# Redesigning an antibody Fv against a DUF433 domain-containing protein

The target, a DUF433 domain-containing protein from Thermoleophilia: MGRASRTFSARFAGDVVERLEARTDNKSALAERYVDEGMRMDDHPGITFRDGPAGRRAALAVGPDVWEVVSVLKSGEDSGAAAITGTAEYLQLDASQVRAAVGYYAVFQDEIDNWISRNRQEAEAAEAAWRREQALLS

The starting Fv, numbered sequentially along each chain: VH: QVQLQQPGAELVKPGASVKLSCKASGYIFDLNIIHWVKQRPGRGLEWIGRIYPRNGITKYNEKFKSKATLTVDKPSSTAYMQLSSLTSEDSAVYYCARQNFLDHYLSGYWGQGTTLTVSS VL: QAVVTQESALTTSPGETVTLTCRSSTGAVKDSNGPNWVQEKPDHLFTGLIGGGNKRFPGVPARFSGSLIGDKAALTITGAQTEDEAIYFCALRYKFAYVFGGGTKLTVL

Here is the predicted structure of the unmutated complex.
């Protein structure tokens, strides 16, 4: 898809429109999110999307976020099946759940890499702020 | 100025259980793994296990799998280790230490340790 | 089960460079073992020095450095000071579990 938006028109049942309107003041944005995430979940069984303080992110339907799974897998020295089983053991997941996260990452690498980077930056900033507080109070 | 606060001592009887606490401050509790370590004189340090507070996932040293249970209370930023069926072999100093989830090593911040004495 | 081996004791003098080592029973120590170095001072005061083999924690003096030397992890103290007299533990990671060495007692005379 190109970066520019394009008009898409569809007719929905009135009760669906009412439920959508009850959820948001921005129907176009929410409808697009529902459609995009719906297609992603169809393409990637076992993946869902969740809201949180840092934003909406891809997650295992049962288990941690995709970025958490990927970060563990990247941190290990193992490859192939051993990397999957090691990650599954670390996070108390089935191997199939780790494979689902890997399959999602293969398509949406930038999204997940950005999540890992943002979480690293947040952790560093919080620790730095704490150190500045301790220096002031000493 | 300690990021991990532990009670100094606990005295318990054989056969009982105890719940040791580790109260965290100064970082994002949910994003940091808490490790537990046992120290006995002449025996060095033994890694007991760890817990990831965000989702409660644990890993245990097989030696301690039936002895220790790790939990967290996120609202109070406190990690707990319950030790069951206490014997004199459980008399030791127990430390908590943190690891940022994205760092793949223990951090420099350790609790000051709780001295557990199991006495008849 | 892996065994992590350290020198039981080393003696050095103020200003000298001393190197402590950490060996794995499973073979050469690798980056994936994530060597950690922890200092214990009297009355059970533990302070982490080095993580991931070579990453010095905030507030740790620059004289402490970590590396891999041959088959071993190493902690080097360049210009040892009397306050460095302590017990130094190495921890190696095996499939996300840690095994500690027996500790090295460093005497600075």
């Amino acid at each position: 898809m190109g970066r520019a938006s394009r008009t898409f028109s569809a007719r929905f049942a009135g009760d669906v429109v009412e439920r959508l309107e009850a959820r948001t003041d921005n129907k176009s944005a929410l409808a697009e999110r529902y459609v995009d995430e719906g297609m992603r979940m169809d393409d990637h069984p076992g993946i869902t999307f969740r809201d949180g303080p840092a934003g909406r992110r891809a997650a295992l339907a049962v288990g941690p976020d995709v970025w958490e799974v990927v970060s563990v897998l990247k941190s290990g020295e193992d490859s192939g099946a051993a990397a999957i089983t090691g990650t599954a053991e670390y996070l108390q997941l089935d191997a199939s759940q780790v494979r689902a996260a890997v399959g999602y990452y293969a398509v949406f690498q930038d999204e997940i890499d950005n999540w890992i980077s943002r979480n690293r930056q947040e952790a560093e900033a919080a620790e730095a702020a704490w150190r500045r507080e301790q220096a002031l109070l000493s | 100025q300690v990021q991990l606060q532990q009670p100094g001592a606990e005295l318990v009887k054989p056969g009982a259980s105890v719940k040791l606490s580790c109260k965290a401050s100064g970082y994002i509790f949910d994003l940091n793994i808490i490790h537990w370590v046992k120290q006995r004189p002449g025996r060095g340090l033994e890694w007991i296990g760890r817990i990831y507070p965000r989702n409660g996932i644990t890993k245990y040293n097989e030696k301690f799998k039936s002895k220790a249970t790790l939990t967290v209370d996120k609202p109070s930023s406190t990690a707990y280790m319950q030790l069951s069926s206490l014997t004199s072999e459980d008399s030791a100093v127990y430390y908590c230490a943190r690891q940022n989830f994205l760092d793949h090593y223990l951090s420099g911040y350790w609790g000051q340790g709780t001295t557990l004495t199991v006495s008849s | 089960q892996a065994v992590v081996t350290q020198e039981s004791a080393l003696t050095t003098s103020p200003g000298e460079t001393v190197t402590l080592t950490c060996r794995s029973s499973t073979g050469a120590v690798k980056d994936s073992n994530g060597p950690n170095w922890v200092q214990e001072k009297p009355d059970h005061l533990f302070t982490g020095l080095i993580g991931g083999g070579n990453k010095r924690f905030p507030g740790v003096p620059a004289r402490f450095s970590g590396s891999l030397i041959g088959d071993k992890a190493a902690l080097t103290i360049t210009g040892a000071q009397t306050e460095d007299e302590a017990i130094y533990f190495c921890a190696l990671r095996y499939k996300f579990a840690y095994v500690f060495g027996g500790g090295t007692k460093l005497t600075v005379l």

All structures and binding effects here were computed rather than measured, and they may be mistaken.

## Candidate 1: VH H104K

In the predictions, VH H104K appeared to be neutral. His104, in CDR-H3, rested against Ser75 in a target helix, and lysine made the same contact. The longer, positively charged side chain found no acidic partner, which may be why it added nothing. The starting design remained the parent sequence.

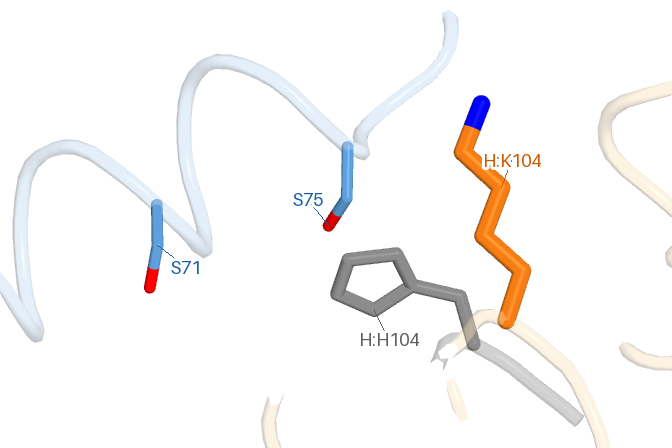
VH H104K beside the target's Ser71 and Ser75, with the old side chain in gray, the new one in orange and target residues in blue. Each close-up shows one of several predicted models, with close polar atoms joined by dashes; only those that persist from model to model count as bonds in the text.

## Candidate 2: VH F101M

Under VH F101M, the predicted interface became far weaker. Phe101, in CDR-H3, had lain against the target's Trp67, Glu68 and Val72, all on one helix. With methionine, the Fv could not be placed reliably on the target, so there were no new contacts to compare. Methionine is hydrophobic too, but it is narrow and flexible, suggesting that this patch needed the broad, rigid face of a ring. Phe101 stayed.

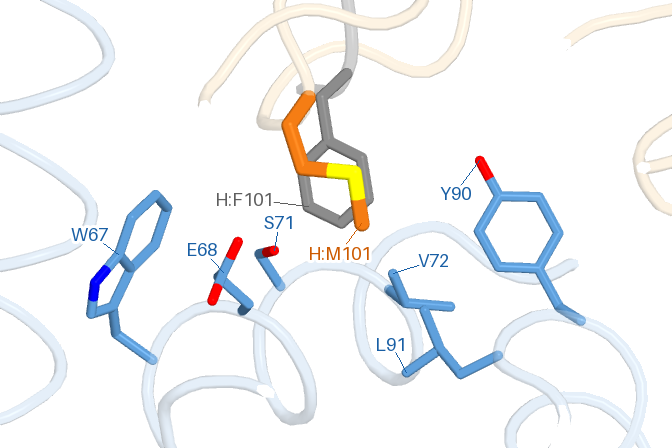
VH F101M with the target's Trp67, Glu68, Val72 and nearby residues.

## Candidate 3: VH L102M

For the VH L102M variant, computed affinity stayed about level with the parent sequence. Leu102, the next residue in CDR-H3, bridged two target helices by touching Trp67 on one and Asn119 and Arg120 on the other. Methionine kept all three contacts, although VH Tyr109 lost its contact with the target's Trp130. Position 102 seemed able to accept a similarly sized nonpolar side chain, but with no gain, leucine was retained.

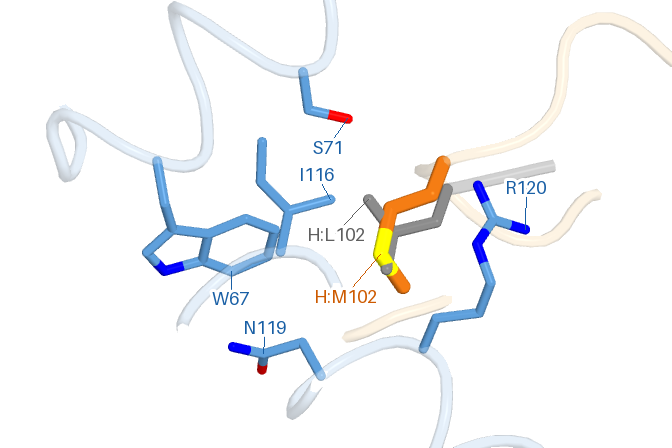
VH L102M among the target's Trp67, Ile116, Asn119 and Arg120.

## Candidate 4: VH I33N and VH R50Y

With VH I33N and VH R50Y together, the modelled interaction was essentially undisturbed. Both positions faced the target's Tyr90. Ile33, in CDR-H1, had only grazed it, whereas asparagine formed a hydrogen bond with it. Arg50, in CDR-H2, had leaned on Tyr90 and hydrogen-bonded to its backbone, and tyrosine took over both roles.

Elsewhere, VH His104 gained a hydrogen bond to the backbone of the target's Ser75, and VH Tyr109 lost contact with the target's Trp130. The two replacements might each have been neutral, or they might have offset one another. Neither was carried forward from this candidate.

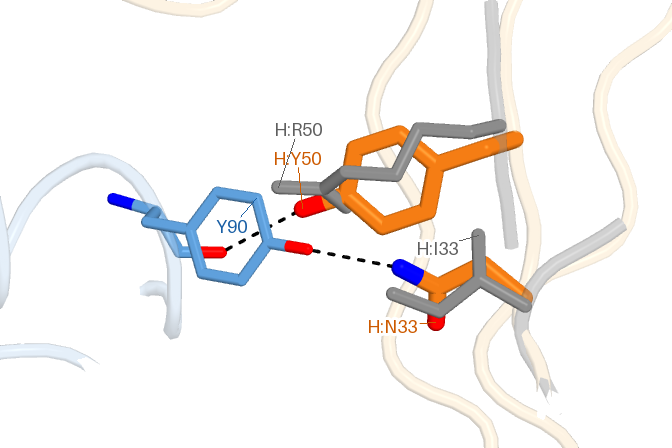
VH I33N and VH R50Y around the target's Tyr90.

## Candidate 5: VH N55R

Set against the parent sequence, VH N55R was predicted to bind more strongly. Asn55, in CDR-H2, had made only glancing contact with the target's Pro64 and Glu68. Arginine settled against both and formed salt bridges with the target's Asp65 and Glu68, where a loop led into a helix.

A long, positively charged side chain suits such a pair of carboxylates. It also came close to the target's Arg57, but the attraction apparently outweighed that repulsion. This candidate became the parent sequence.

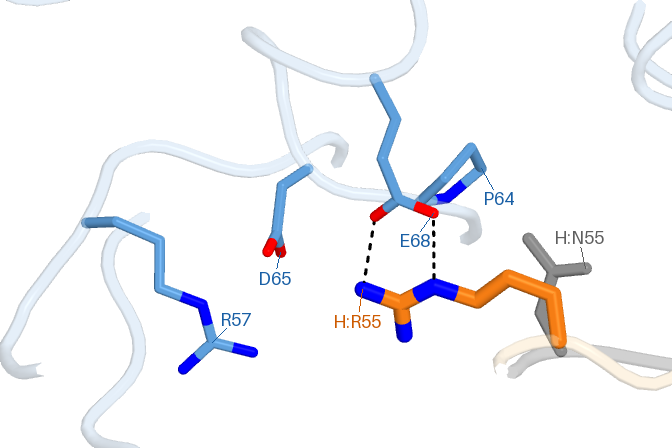
VH N55R with the target's Arg57, Pro64, Asp65 and Glu68.

## Candidate 6: VL S32R

VL S32R appeared to make little difference to predicted binding. Ser32, in CDR-L1, sat against Glu77 in a target loop. Arginine might have paired with that glutamate, but it only brushed it and formed no salt bridge. VH Phe101 picked up a contact with the target's Leu91, without a clear benefit overall. The parent sequence was unchanged.

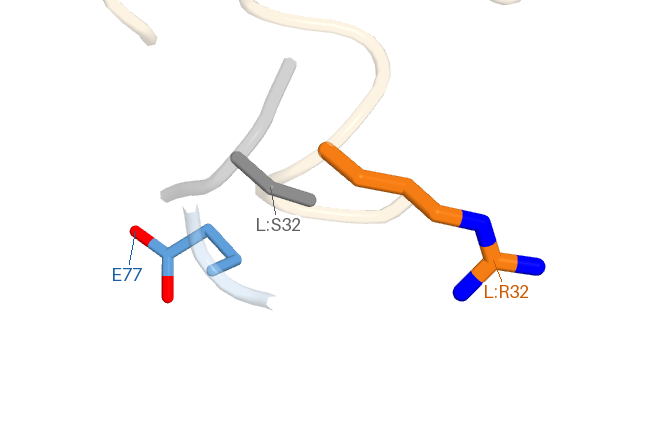
VL S32R next to the target's Glu77.

## Candidate 7: VH Y52V and VL S32A

Under VH Y52V and VL S32A, the computed interface became much weaker, and no dependable binding arrangement emerged. Tyr52, in CDR-H2, had both rested on the target's Glu68 and hydrogen-bonded to it, while VL Ser32 had touched the target's Glu77.

Valine lacks tyrosine's reach, ring and hydroxyl, whereas alanine removes only a hydroxyl from serine. That made the tyrosine the likelier loss, although neither replacement was tested alone. Both were discarded.

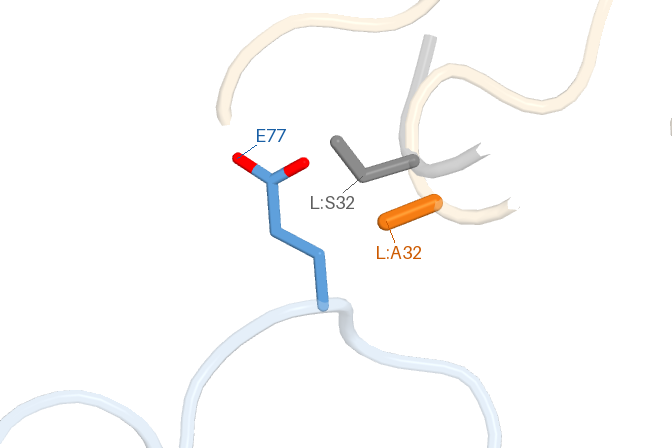
VL S32A beside the target's Glu77.

## Candidate 8: VH L31K and VH F101L

For the variant with VH L31K and VH F101L, predicted affinity fell sharply. Leu31, in CDR-H1, had been in light contact with the target's Trp67, Asn119 and Ala123, and lysine instead made a hydrogen bond to Asn119. At VH position 101, leucine still met the target's Trp67 and Glu68 but no longer reached Val72. VH Arg54 gained a contact with Glu68.

Together with the methionine result, this suggested that a smaller, nonaromatic side chain could not fill the space held by Phe101. The lysine may also have contributed to the drop. The parent sequence kept both original residues.

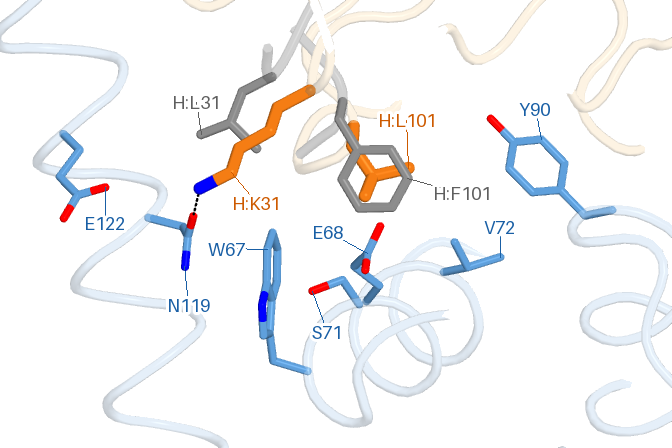
VH L31K and VH F101L with the target's Trp67, Glu68, Val72 and Asn119.

## Candidate 9: VH I57V

Due to VH I57V, the modelled interaction was reinforced. Ile57, in CDR-H2, touched the target's Leu91 and Gln92, and valine, one carbon smaller, kept both contacts.

The gains came elsewhere. VH Tyr52 now met the target's Leu91, VL Arg93 hydrogen-bonded to the backbone of the target's Ser75, and the backbone of VL Lys95 hydrogen-bonded to the target's Glu77. The smaller side chain may have let the Fv seat a little differently, though the contacts at position 57 did not themselves explain the improvement. Val57 joined Arg55 in the VH of the parent sequence.

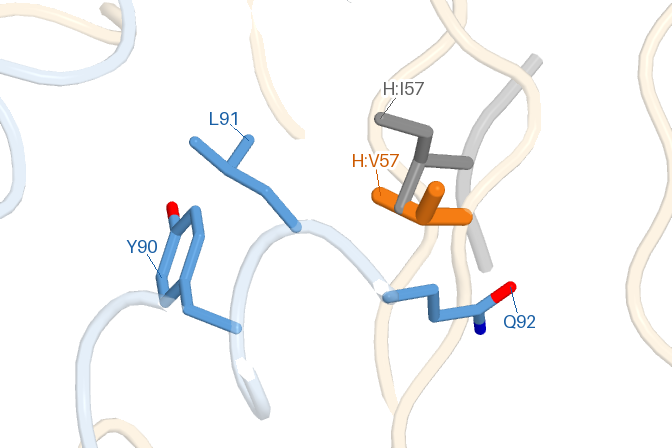
VH I57V beside the target's Tyr90, Leu91 and Gln92.

## Candidate 10: VL S32R

Compared with the updated parent sequence, VL S32R was roughly equivalent in predicted binding. This time arginine lay properly against the target's Glu77, as serine had, but again there was no salt bridge. Placing a positive charge near an acidic loop did not seem to be enough, and the replacement was not adopted here.

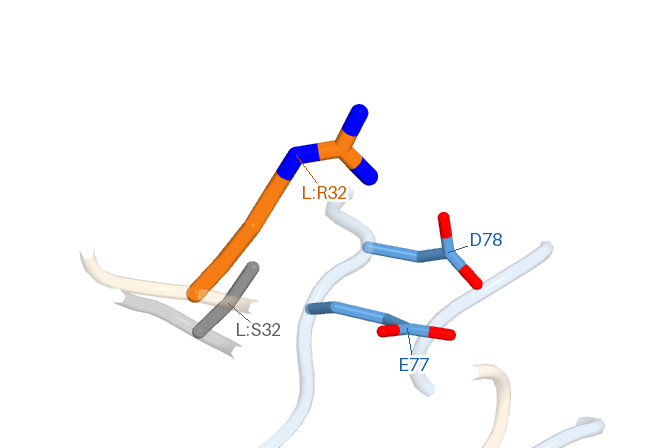
VL S32R near the target's Glu77 and Asp78.

## Candidate 11: VH F101K and VH L102M

The combination of VH F101K and VH L102M appeared to compromise predicted binding severely, leaving no trustworthy model of the complex. In the parent sequence, Phe101 covered the target's Trp67, Glu68 and Val72. Leu102 touched the target's Asn119 and Arg120, with a backbone hydrogen bond to the latter.

Since L102M alone had been tolerated in the starting design, suspicion fell mainly on F101K. Lysine removed the ring and brought a charge to a largely hydrophobic patch, a cost that nearby Glu68 apparently could not repay. Both replacements were dropped.

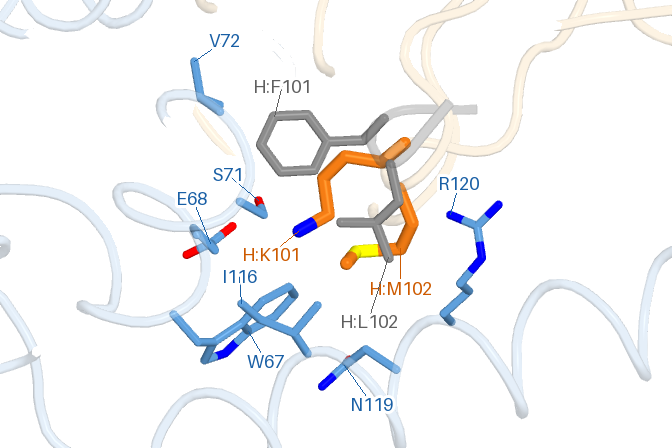
VH F101K and VH L102M with the target's Trp67, Glu68, Val72, Asn119 and Arg120.

## Candidate 12: VH I33N and VL S32R

Under VH I33N and VL S32R, the predicted interface became stronger. Asn33 again turned a marginal contact with the target's Tyr90 into a hydrogen bond, and VH Phe101 now touched Tyr90 as well. VL Arg32 simply preserved serine's contact with the target's Glu77.

S32R alone had been neutral in this same parent sequence, which pointed to the asparagine or to the combination. An amide can bond to tyrosine as isoleucine cannot. Still, I33N was never tested alone and had brought no gain alongside R50Y, so its benefit may have depended on context. Both replacements were carried forward.

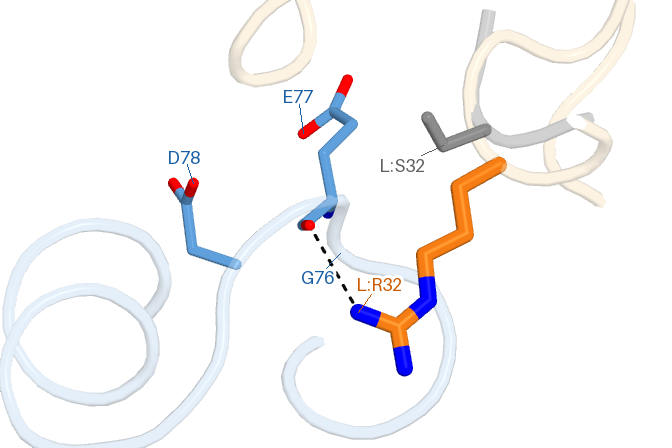
VL S32R with the target's Gly76, Glu77 and Asp78.

## Candidate 13: VH H104K

For the VH H104K variant of the new parent sequence, computed affinity again stayed about level. His104 now only skimmed the target's Ser75, and lysine made fuller contact with it. As before, the charge found no partner, and a closer touch on a small serine seemed to count for little. Histidine remained.

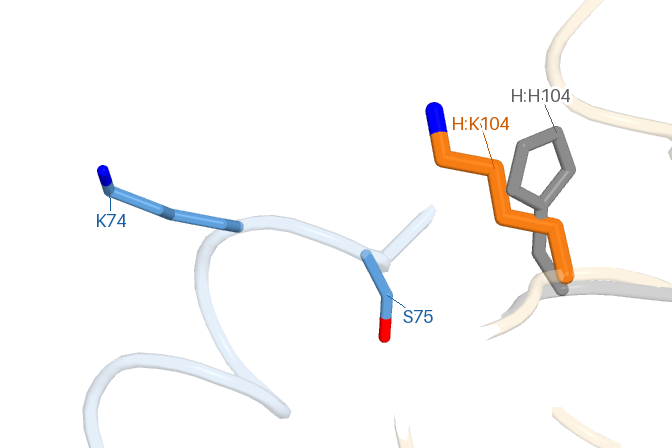
VH H104K near the target's Lys74 and Ser75.

## Candidate 14: VH N100F and VL G34Y

Due to VH N100F and VL G34Y, the predicted interaction was strengthened. Asn100, in CDR-H3, had scarcely reached the target's Ala123, while phenylalanine lay against both Arg120 and Ala123, about a helical turn apart. Gly34, in CDR-L1, had no consistent contact, while tyrosine hydrogen-bonded to the backbone of the target's Ser75.

Elsewhere, VH Gln3 gained a hydrogen bond to the target's Glu127, VH Leu102 met its Ile116 and VL Phe96 met its Gly86, while VL Pro58 lost contact with its Arg131. Both aromatic side chains plausibly filled unused space, but their contributions could not be separated. Both were kept.

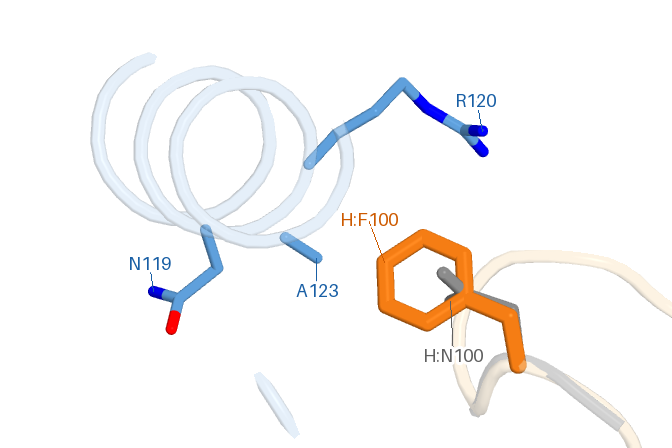
VH N100F against the target's Asn119, Arg120 and Ala123.

## The resulting design

Candidate 14 was the best overall, with a confidently modelled interface and far better predicted binding than the starting design. It carried I33N, N55R, I57V and N100F in VH, and S32R and G34Y in VL.

Its sequence: VH: QVQLQQPGAELVKPGASVKLSCKASGYIFDLNNIHWVKQRPGRGLEWIGRIYPRRGVTKYNEKFKSKATLTVDKPSSTAYMQLSSLTSEDSAVYYCARQFFLDHYLSGYWGQGTTLTVSS VL: QAVVTQESALTTSPGETVTLTCRSSTGAVKDRNYPNWVQEKPDHLFTGLIGGGNKRFPGVPARFSGSLIGDKAALTITGAQTEDEAIYFCALRYKFAYVFGGGTKLTVL

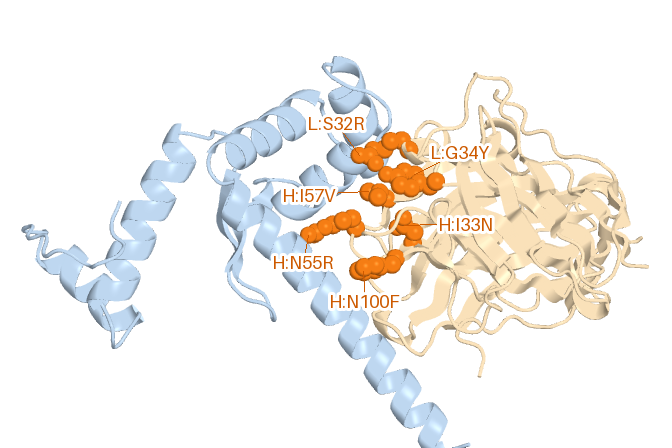
The final complex, with the target in pale blue, the Fv in pale orange and the side chains that differ from the start as orange spheres.

## What this target wants from a binder

The predictions favored an aromatic ring at VH 101, covering the target's Trp67, Glu68, Val72 and Tyr90. Every candidate that replaced this phenylalanine, whether with methionine, leucine or lysine, fared far worse. Next door, VH 102 accepted leucine or methionine against the target's Trp67, Asn119 and Arg120.

At the target's acidic Asp65 and Glu68, they favored arginine at VH 55, working beside VH Arg54 and Tyr52. Shrinking that tyrosine looked risky, though the evidence came from a paired replacement. Near the target's Leu91 and Gln92, valine at VH 57 was preferred to isoleucine.

With less certainty about individual credit, the predictions also favored asparagine at VH 33 for the target's Tyr90, phenylalanine at VH 100 for its Arg120 and Ala123, and tyrosine at VL 34 for the backbone of its Ser75. They gave little reason to add positive charge for its own sake: it helped at VH 55, where it formed salt bridges, but made no clear difference alone at VH 104 or VL 32, where it did not.